# Fitting a helical minibinder to methionine aminopeptidase

The binder covers a surface made mostly of loops, with a short stretch of strands, on methionine aminopeptidase from Erysipelotrichaceae. Prolines, glycines and aromatic rings lie there among polar and acidic side chains, and the 82-residue minibinder meets them with two helices. All structures and binding outcomes described here are computed rather than measured.

Target sequence: MITTKSPREIEYMREAGRIVGLAHAAAASFIKPGVTTKEVNAVCEEVILKHGAAPSFKGLYDFPAATCISVNSTLVHGIPDDTILKEGDIISVDIGACYHGYHGDSAWTYAVGSIDDEAQKLMDVTKASLFEGLKYAKAGNHLTDISHAIGEYVYQHGYSIPQDYAGHGIGTEVHEDPIVPNFGPSGHGILLKEGMTIAVEPMVHAGRPQTKVLPDGTVLTKDGSLAAHYEHTVVILKDGYEILTTTSEKEEQINNG

Starting binder: RERFFKFFFKFQLERFKRIMEQVFEMFGDDDDDDFDFDDLFNFDDHDFDNYEDFQKWFEEVFDEAQEELYRRFERFEEKRRR

Co-folded model of the target and the binder:
């Protein structure tokens, strides 16, 4: 069952999303060569708690931290630890906040100092693919209209998509129906309805799409190639979408066409 | 730091299974065979001695699911061109 959210529920999700956005802003300012992934996590967690929310991922199936931090060839679910960030690294920070029982979820990939053109291109394409997909995030479109736009953009640039990970519905649970694939033909899946809330999250490999899971649940690209991850939580509107996982000034994208 | 997080692995496997099931439904057509997800994703039917045995099994599950997905995707692309 796919739920739509009332205006009050959406307001809680806006606040959860805003808090996630504030945590990302703090992470972006803090990330530099020499800091540890544990320190980045602590910065994010402090913001979440300071604003009256709970970190969505902490304790979720025994996950030990407030954020997932994935460095270079780590795709997702990296555990913050004593790893020291170095000039040239890219890191994905995935942050969830729960506010009054409602979740916001957003991931972003950051450069650590100066990075190679290849790493920058991967990040640019992955980020752009998110917004290519969101062009179709409106009531009356099919779910896979989003999926197709993401996938075609990524493949057009010569990158690959791990098919064992996907976006999802979100609300009172971090992971709700529907599954939101990052690839596939358009015109399939459910019709999007006004008030649906989903996390759209392209995950892209510079090399081949296969993954490898480490004993602690950390997911790597199998071939060691770089990976990037960008995610927003959005609410579907009659004629577009609203990004919930943002600060209020620059990230709202409402399609009036 | 190396740890065997059984609950986290079961969560990841269940999500992987759900993703593949929904994706196969989306890409399904009259030519699709009856792919047995329950047989493939039988984590509870195994008594793994260690993480290495689990990891090997998981990679086989992933590879088989990916292979079937690619076959279905190619059939969709072929029909789309026609």
């Amino acid at each position: 069952m796919i739920t739509t959210k009332s205006p009050r529920e959406i307001e809680y999700m806006r606040e959860a999303g805003r808090i996630v956005g504030l945590a990302h802003a703090a992470a972006a300012s803090f990330i530099k060569p020499g800091v540890t992934t544990k320190e980045v996590n602590a910065v994010c967690e402090e913001v979440i708690l300071k604003h009256g929310a709970a970190p969505s991922f902490k304790g979720l199936y025994d996950f030990p931290a407030a954020t997932c931090i994935s460095v270079n060839s780590t795709l997702v679910h990296g555990i913050p630890d004593d790893t020291i960030l170095k000039e040239g690294d890219i890191i994905s920070v995935d942050i969830g906040a729960c506010y009054h029982g409602y979740h916001g979820d957003s991931a972003w990939t950051y450069a650590v100092g100066s990075i190679d053109d290849e790493a920058q291109k991967l990040m640019d394409v992955t980020k752009a693919s998110l917004f290519e997909g969101l062009k179709y995030a409106k009531a009356g479109n099919h779910l896979t209209d989003i999926s197709h736009a993401i996938g075609e953009y990524v493949y057009q640039h010569g990158y690959s998509i791990p098919q064992d990970y996907a976006g999802h519905g979100i609300g009172t649970e971090v992971h709700e129906d529907p599954i939101v694939p990052n690839f596939g033909p358009s015109g399939h899946g459910i019709l999007l309805k006004e008030g649906m809330t989903i996390a759209v999250e392209p995950m892209v490999h510079a090399g081949r799409p296969q993954t490898k899971v480490l004993p602690d649940g950390t997911v790597l690209t199998k071939d060691g190639s770089l990976a990037a991850h960008y995610e927003h939580t959005v609410v579907i509107l009659k004629d577009g979408y609203e990004i919930l996982t943002t600060t209020s000034e620059k990230e709202e994208q409402i399609n009036n066409g | 730091r190396e740890r065997f997080f059984k609950f986290f692995f079961k969560f990841q496997l269940e999500r992987f299974k759900r993703i593949m099931e929904q994706v196969f439904e989306m890409f399904g057509d009259d030519d699709d065979d009856d792919f047995d997800f329950d047989d493939l994703f039988n984590f509870d039917d195994h008594d793994f001695d260690n993480y290495e045995d689990f990891q090997k099994w998981f990679e086989e599950v992933f590879d088989e699911a990916q292979e079937e997905l690619y076959r279905r995707f190619e059939r969709f692309e072929e029909k789309r061109r026609r």

Each trial alters the parent, meaning the best design so far, and its substitutions are kept only if the prediction improves.

## 1. Phe9Met

Phe9, in binder helix 1, rests against target Val213, Leu214 and Pro215. With methionine here, the design is a better predicted binder and becomes the parent. Met9 touches only Val213, so the gain may reflect the easier fit of a flexible side chain.

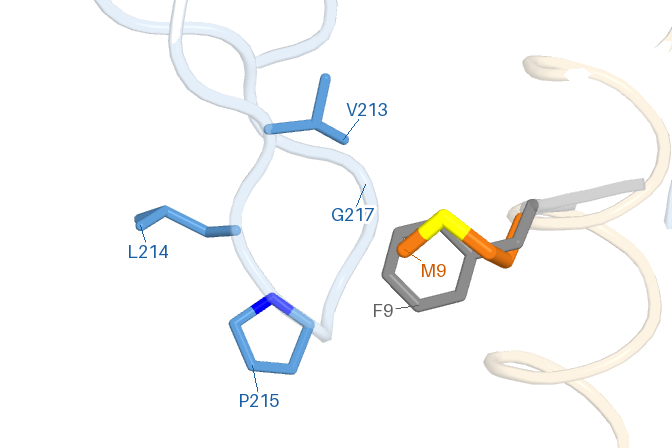
Phe9Met beside target Val213, Leu214 and Pro215, with the old side chain gray, the new one orange and target residues blue. Dashes in these pictures mark polar contacts in a single prediction; the text counts only contacts that most of the models share.

## 2. Phe8Met and Phe11Tyr

In helix 1, Phe8 contacts target Phe63, His77 and Gly217, while Phe11 meets target Tyr61. The pair is disfavored by the calculation. Met8 only grazes target Pro215 and Gly217, and Tyr11 stays against Tyr61. Either lost ring packing or the added hydroxyl could be responsible.

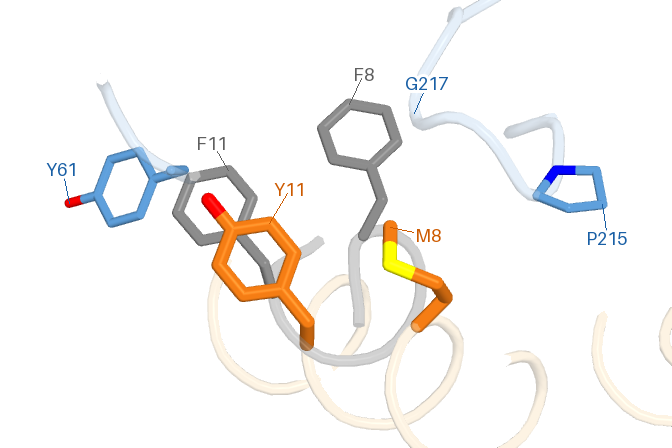
Phe8Met and Phe11Tyr near target Tyr61, Pro215 and Gly217, with the old binder overlaid on the new pose.

## 3. Gln22Val and Gln66Tyr

Gln22, in helix 1, hydrogen-bonds to target Asp177 and the Ile179 backbone. Gln66, in helix 2, brushes target Gln163, Pro209 and Gln210. The variant comes out ahead in the prediction, and both substitutions are kept. Val22 gives up the hydrogen bonds, while Tyr66 settles against Gln163 and Pro209. The ring's broad face plausibly outweighs the lost bonds, although neither change is tested alone.

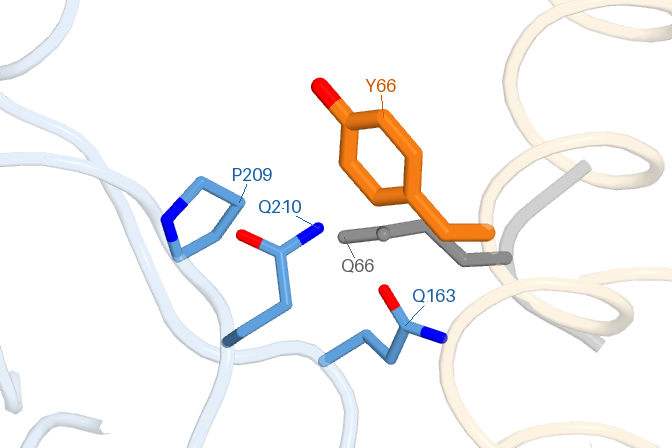
Gln66Tyr beside target Gln163, Pro209 and Gln210.

## 4. Phe4Pro and Tyr66Glu

Phe4, early in helix 1, lies against target Asp62, Pro64, Ile79 and Asp216, and Tyr66 covers target Gln163 and Pro209. Together these substitutions are predicted to be damaging. Pro4 makes no lasting contact, and Glu66 trades packing for a hydrogen bond to target Gln210. Losing either ring could matter, and proline might also disturb the helix.

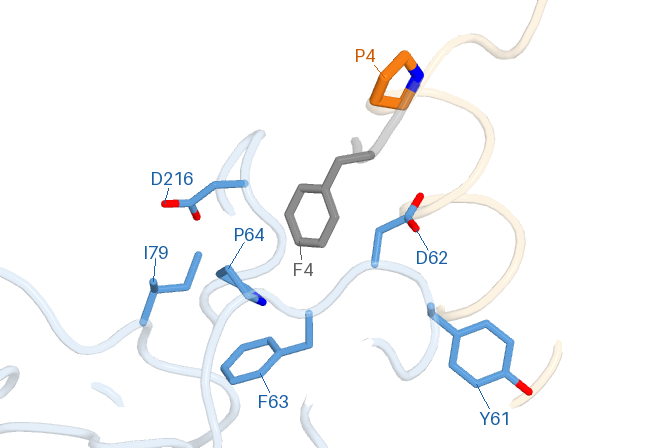
Phe4Pro near target Asp62, Pro64, Ile79 and Asp216.

## 5. Phe8Thr

In the current parent, Phe8 touches target His77 and Gly217. Threonine is predicted to be tolerated, without a gain that would displace the parent. Thr8 only skims the target, while binder Met26 and Phe27 gain contacts farther along the helix. A ring at position 8 therefore seems dispensable, and its loss alone is unlikely to explain trial 2.

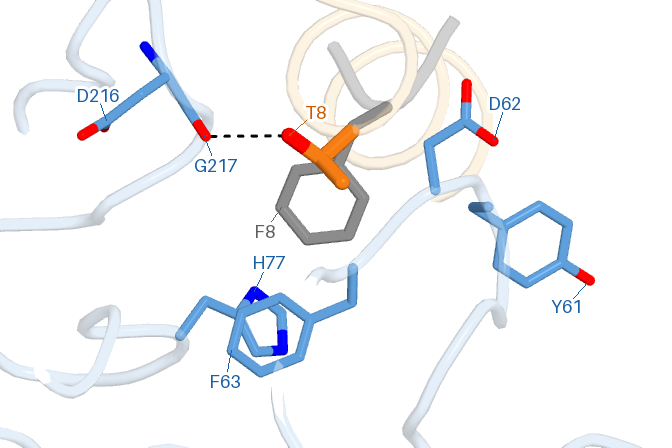
Phe8Thr among target Tyr61, Phe63, His77 and Gly217.

## 6. Phe76Glu

Phe76, late in helix 2, sits against target Pro185. The glutamate variant is a much poorer predicted binder. Glu76 finds no stable partner, and binder Phe27 loses target Gly184. Aromatic faces pair well with proline rings, so a charged replacement probably leaves this nonpolar patch poorly covered.

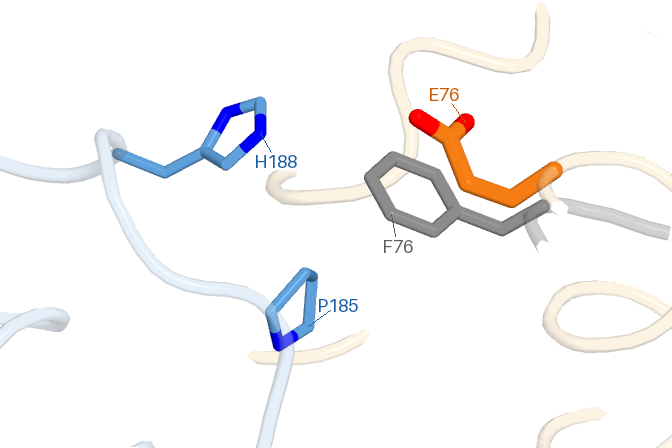
Phe76Glu beside target Pro185 and His188.

## 7. Gln12Thr and Tyr66Asp

Gln12, in helix 1, hydrogen-bonds to target His77, while Tyr66 leans on target Gln163 and Pro209. This design comes out far behind in the prediction. Both shorter side chains scarcely reach the target. Both trials with an acid at position 66 fare poorly, suggesting that the ring is useful, but each includes a second substitution.

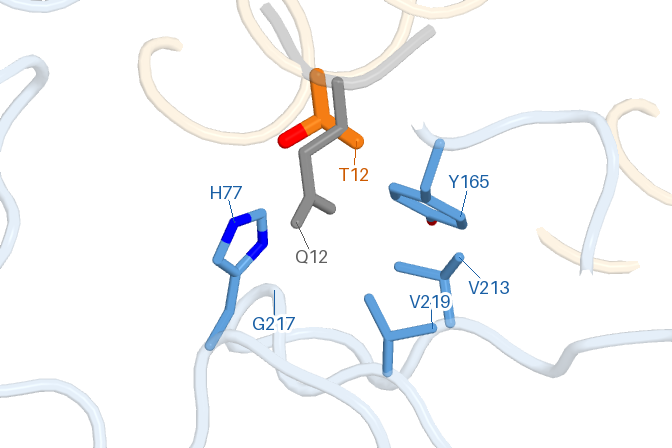
Gln12Thr near target His77, Tyr165 and Gly217.

## 8. Phe5Trp

Phe5, in helix 1, contacts target Pro215. Tryptophan is strongly disfavored by the calculation. Despite its size, Trp5 makes only glancing contact with Pro215, and binder Tyr51 loses its packing and hydrogen bond with target Val213. The larger ring may fit badly enough to shift neighboring parts of the interface.

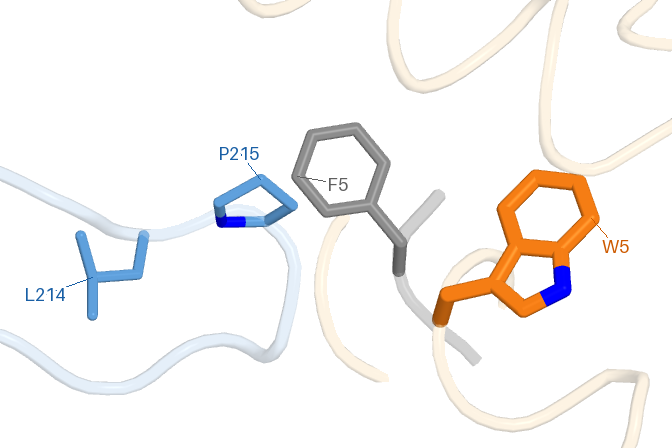
Phe5Trp beside target Leu214 and Pro215.

## 9. Val23Leu and Phe27Tyr

Late in helix 1, Val23 meets target Pro181 and Phe183, and Phe27 meets target Gly184 and Pro185. The combination is predicted to be advantageous and is carried forward. Leu23 keeps the same partners, while Tyr27 hydrogen-bonds to the Pro185 backbone and touches target His188. Binder Phe73 also gains contact with this loop. Fuller nonpolar packing, the new hydroxyl, or both may account for the improvement.

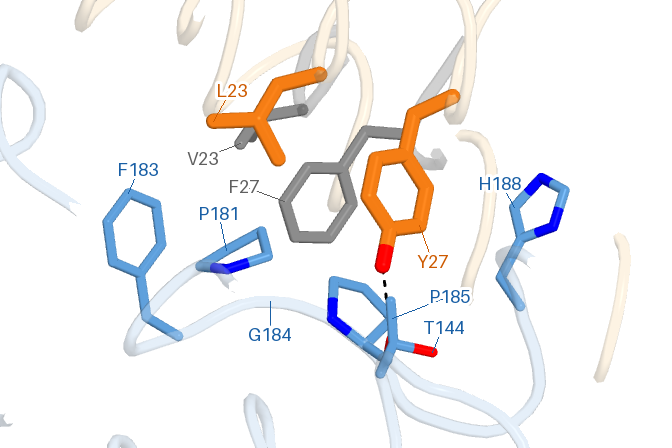
Val23Leu and Phe27Tyr along target Pro181, Phe183, Pro185 and His188.

## 10. Leu69Phe

Leu69, in helix 2, rests on target Phe183. Phenylalanine makes a poorer predicted binder. It still meets Phe183, but contacts shift elsewhere: binder Met20 loses target Gln163, and binder Leu23 loses target Pro181. The extra bulk may crowd the neighboring helix.

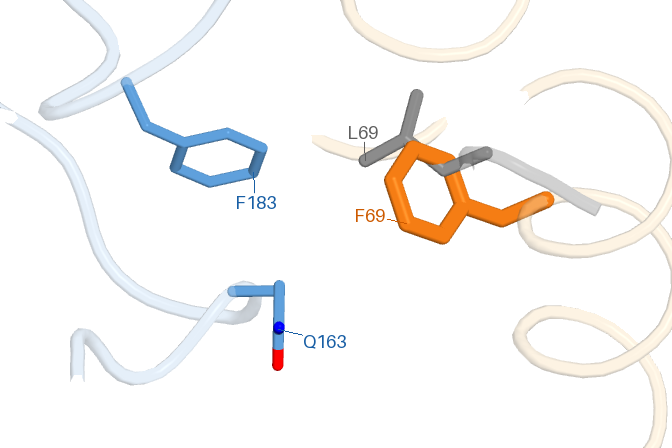
Leu69Phe near target Gln163 and Phe183.

## 11. Phe62Gln and Phe76Tyr

In helix 2, Phe62 spans target Gln163, Asp164, Pro209 and Gln210, and Phe76 touches target Pro185 and His188. Changing both is predicted to be harmful. Gln62 hydrogen-bonds to target Asp164 and Thr211, while Tyr76 retains only Pro185. The new bonds may not repay the lost packing, though the two effects cannot be separated.

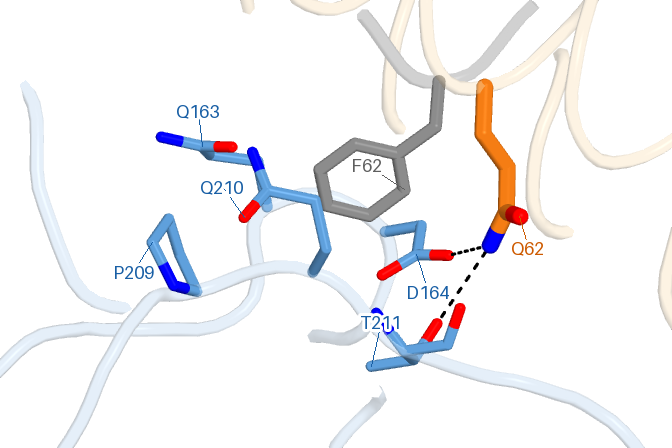
Phe62Gln among target Gln163, Asp164, Pro209, Gln210 and Thr211.

## 12. Phe11Gln and Tyr51Phe

Phe11 contacts target Tyr61 and His175. Tyr51, in helix 2, lies along target Lys212 to Pro215 and hydrogen-bonds to the Val213 backbone. The prediction comes out about level, so the parent stays. Gln11 keeps Tyr61, and Phe51 keeps most of the packing. Binder Gln55 now bonds to the Val213 backbone, perhaps compensating for the missing hydroxyl.

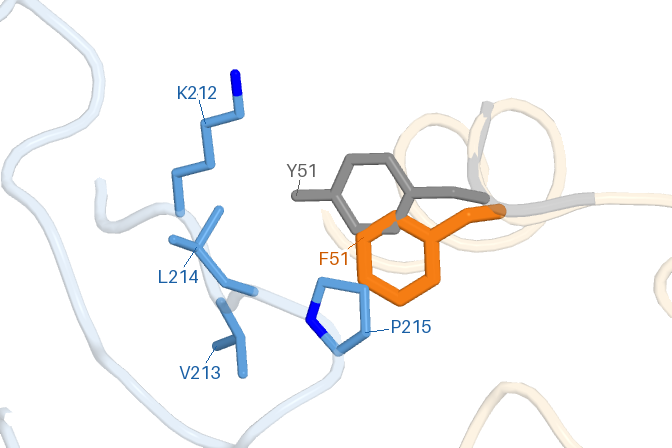
Tyr51Phe along target Lys212, Val213, Leu214 and Pro215.

## 13. Gln12Ile and Tyr51Phe

Gln12 hydrogen-bonds to target His77 and the Gly217 backbone, and Tyr51 to the target Val213 backbone. These substitutions are predicted to be harmless but bring no clear gain. Ile12 nestles against Val213 and Gly217, and binder Gln55 again bonds to Val213. Nonpolar contact can apparently stand in for the hydrogen bonds at position 12.

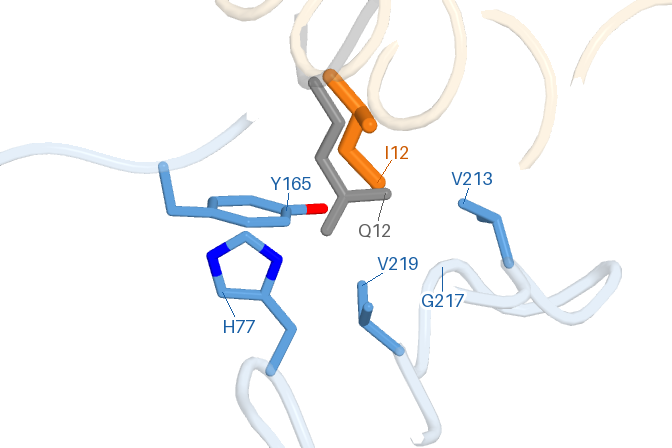
Gln12Ile near target His77, Val213 and Gly217.

## 14. Phe7Lys

Phe7, in helix 1, touches target Asp62. Lysine is neither favored nor disfavored by the calculation, and the parent is retained. Lys7 lies against target Tyr61 and Asp62 without forming a salt bridge. Its long aliphatic stem may supply what the ring did.

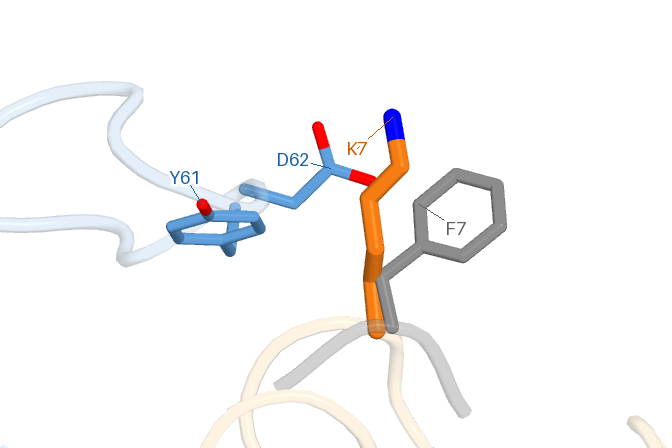
Phe7Lys beside target Tyr61 and Asp62.

## 15. Met20Tyr

Met20, in helix 1, contacts target Gln163. Tyrosine here is predicted to be severely damaging. It reaches both Gln163 and target Asp164, yet binder Phe7, Met26 and Tyr51 lose contacts at widely separated sites. A rigid ring may unsettle the binder's seating, though the local contacts do not explain so large a penalty.

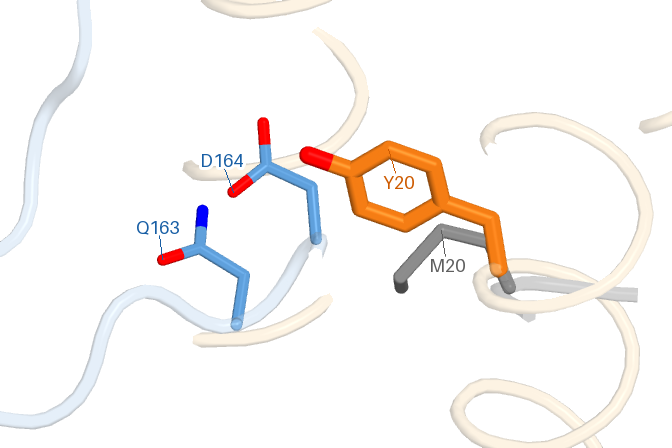
Met20Tyr beside target Gln163 and Asp164.

## The resulting design and its lessons

The best design comes from trial 9 and carries Phe9Met, Gln22Val, Val23Leu, Phe27Tyr and Gln66Tyr. It is a far better predicted binder than the starting design, and its interface is modelled with confidence.

Final binder: RERFFKFFMKFQLERFKRIMEVLFEMYGDDDDDDFDFDDLFNFDDHDFDNYEDFQKWFEEVFDEAYEELYRRFERFEEKRRR

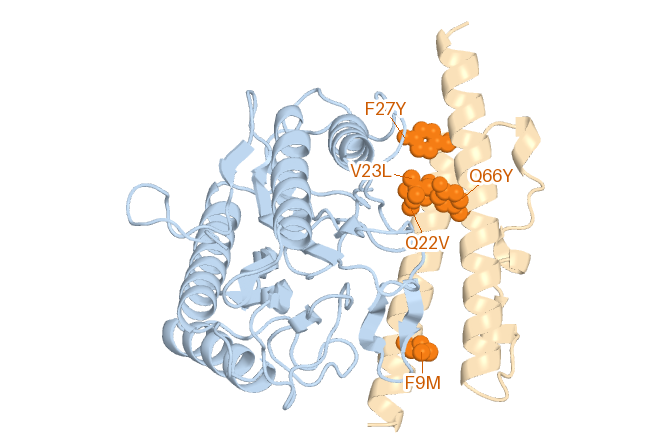
The final complex, with the target pale blue, the binder pale orange and side chains that differ from the start as orange spheres.

The predictions favor well-fitted nonpolar cover of the target's prolines and their neighbors. Single substitutions support binder Phe76 on target Pro185, Phe5 on target Pro215, Leu69 on target Phe183, and flexible methionines at binder positions 9 and 20. Paired substitutions give less certain support to binder Val22, Leu23 and Tyr27 along the target loop from Ile179 to His188, to Phe62 and Tyr66 near target Gln163, and to Phe4 near target Pro64.

Binder positions 7, 8, 11, 12 and 51 allow some variation, and individual hydrogen bonds appear replaceable. The calculations argue against an acid at position 76, and possibly at 66, and against enlarging positions 5, 20 or 69 with bulkier aromatic side chains.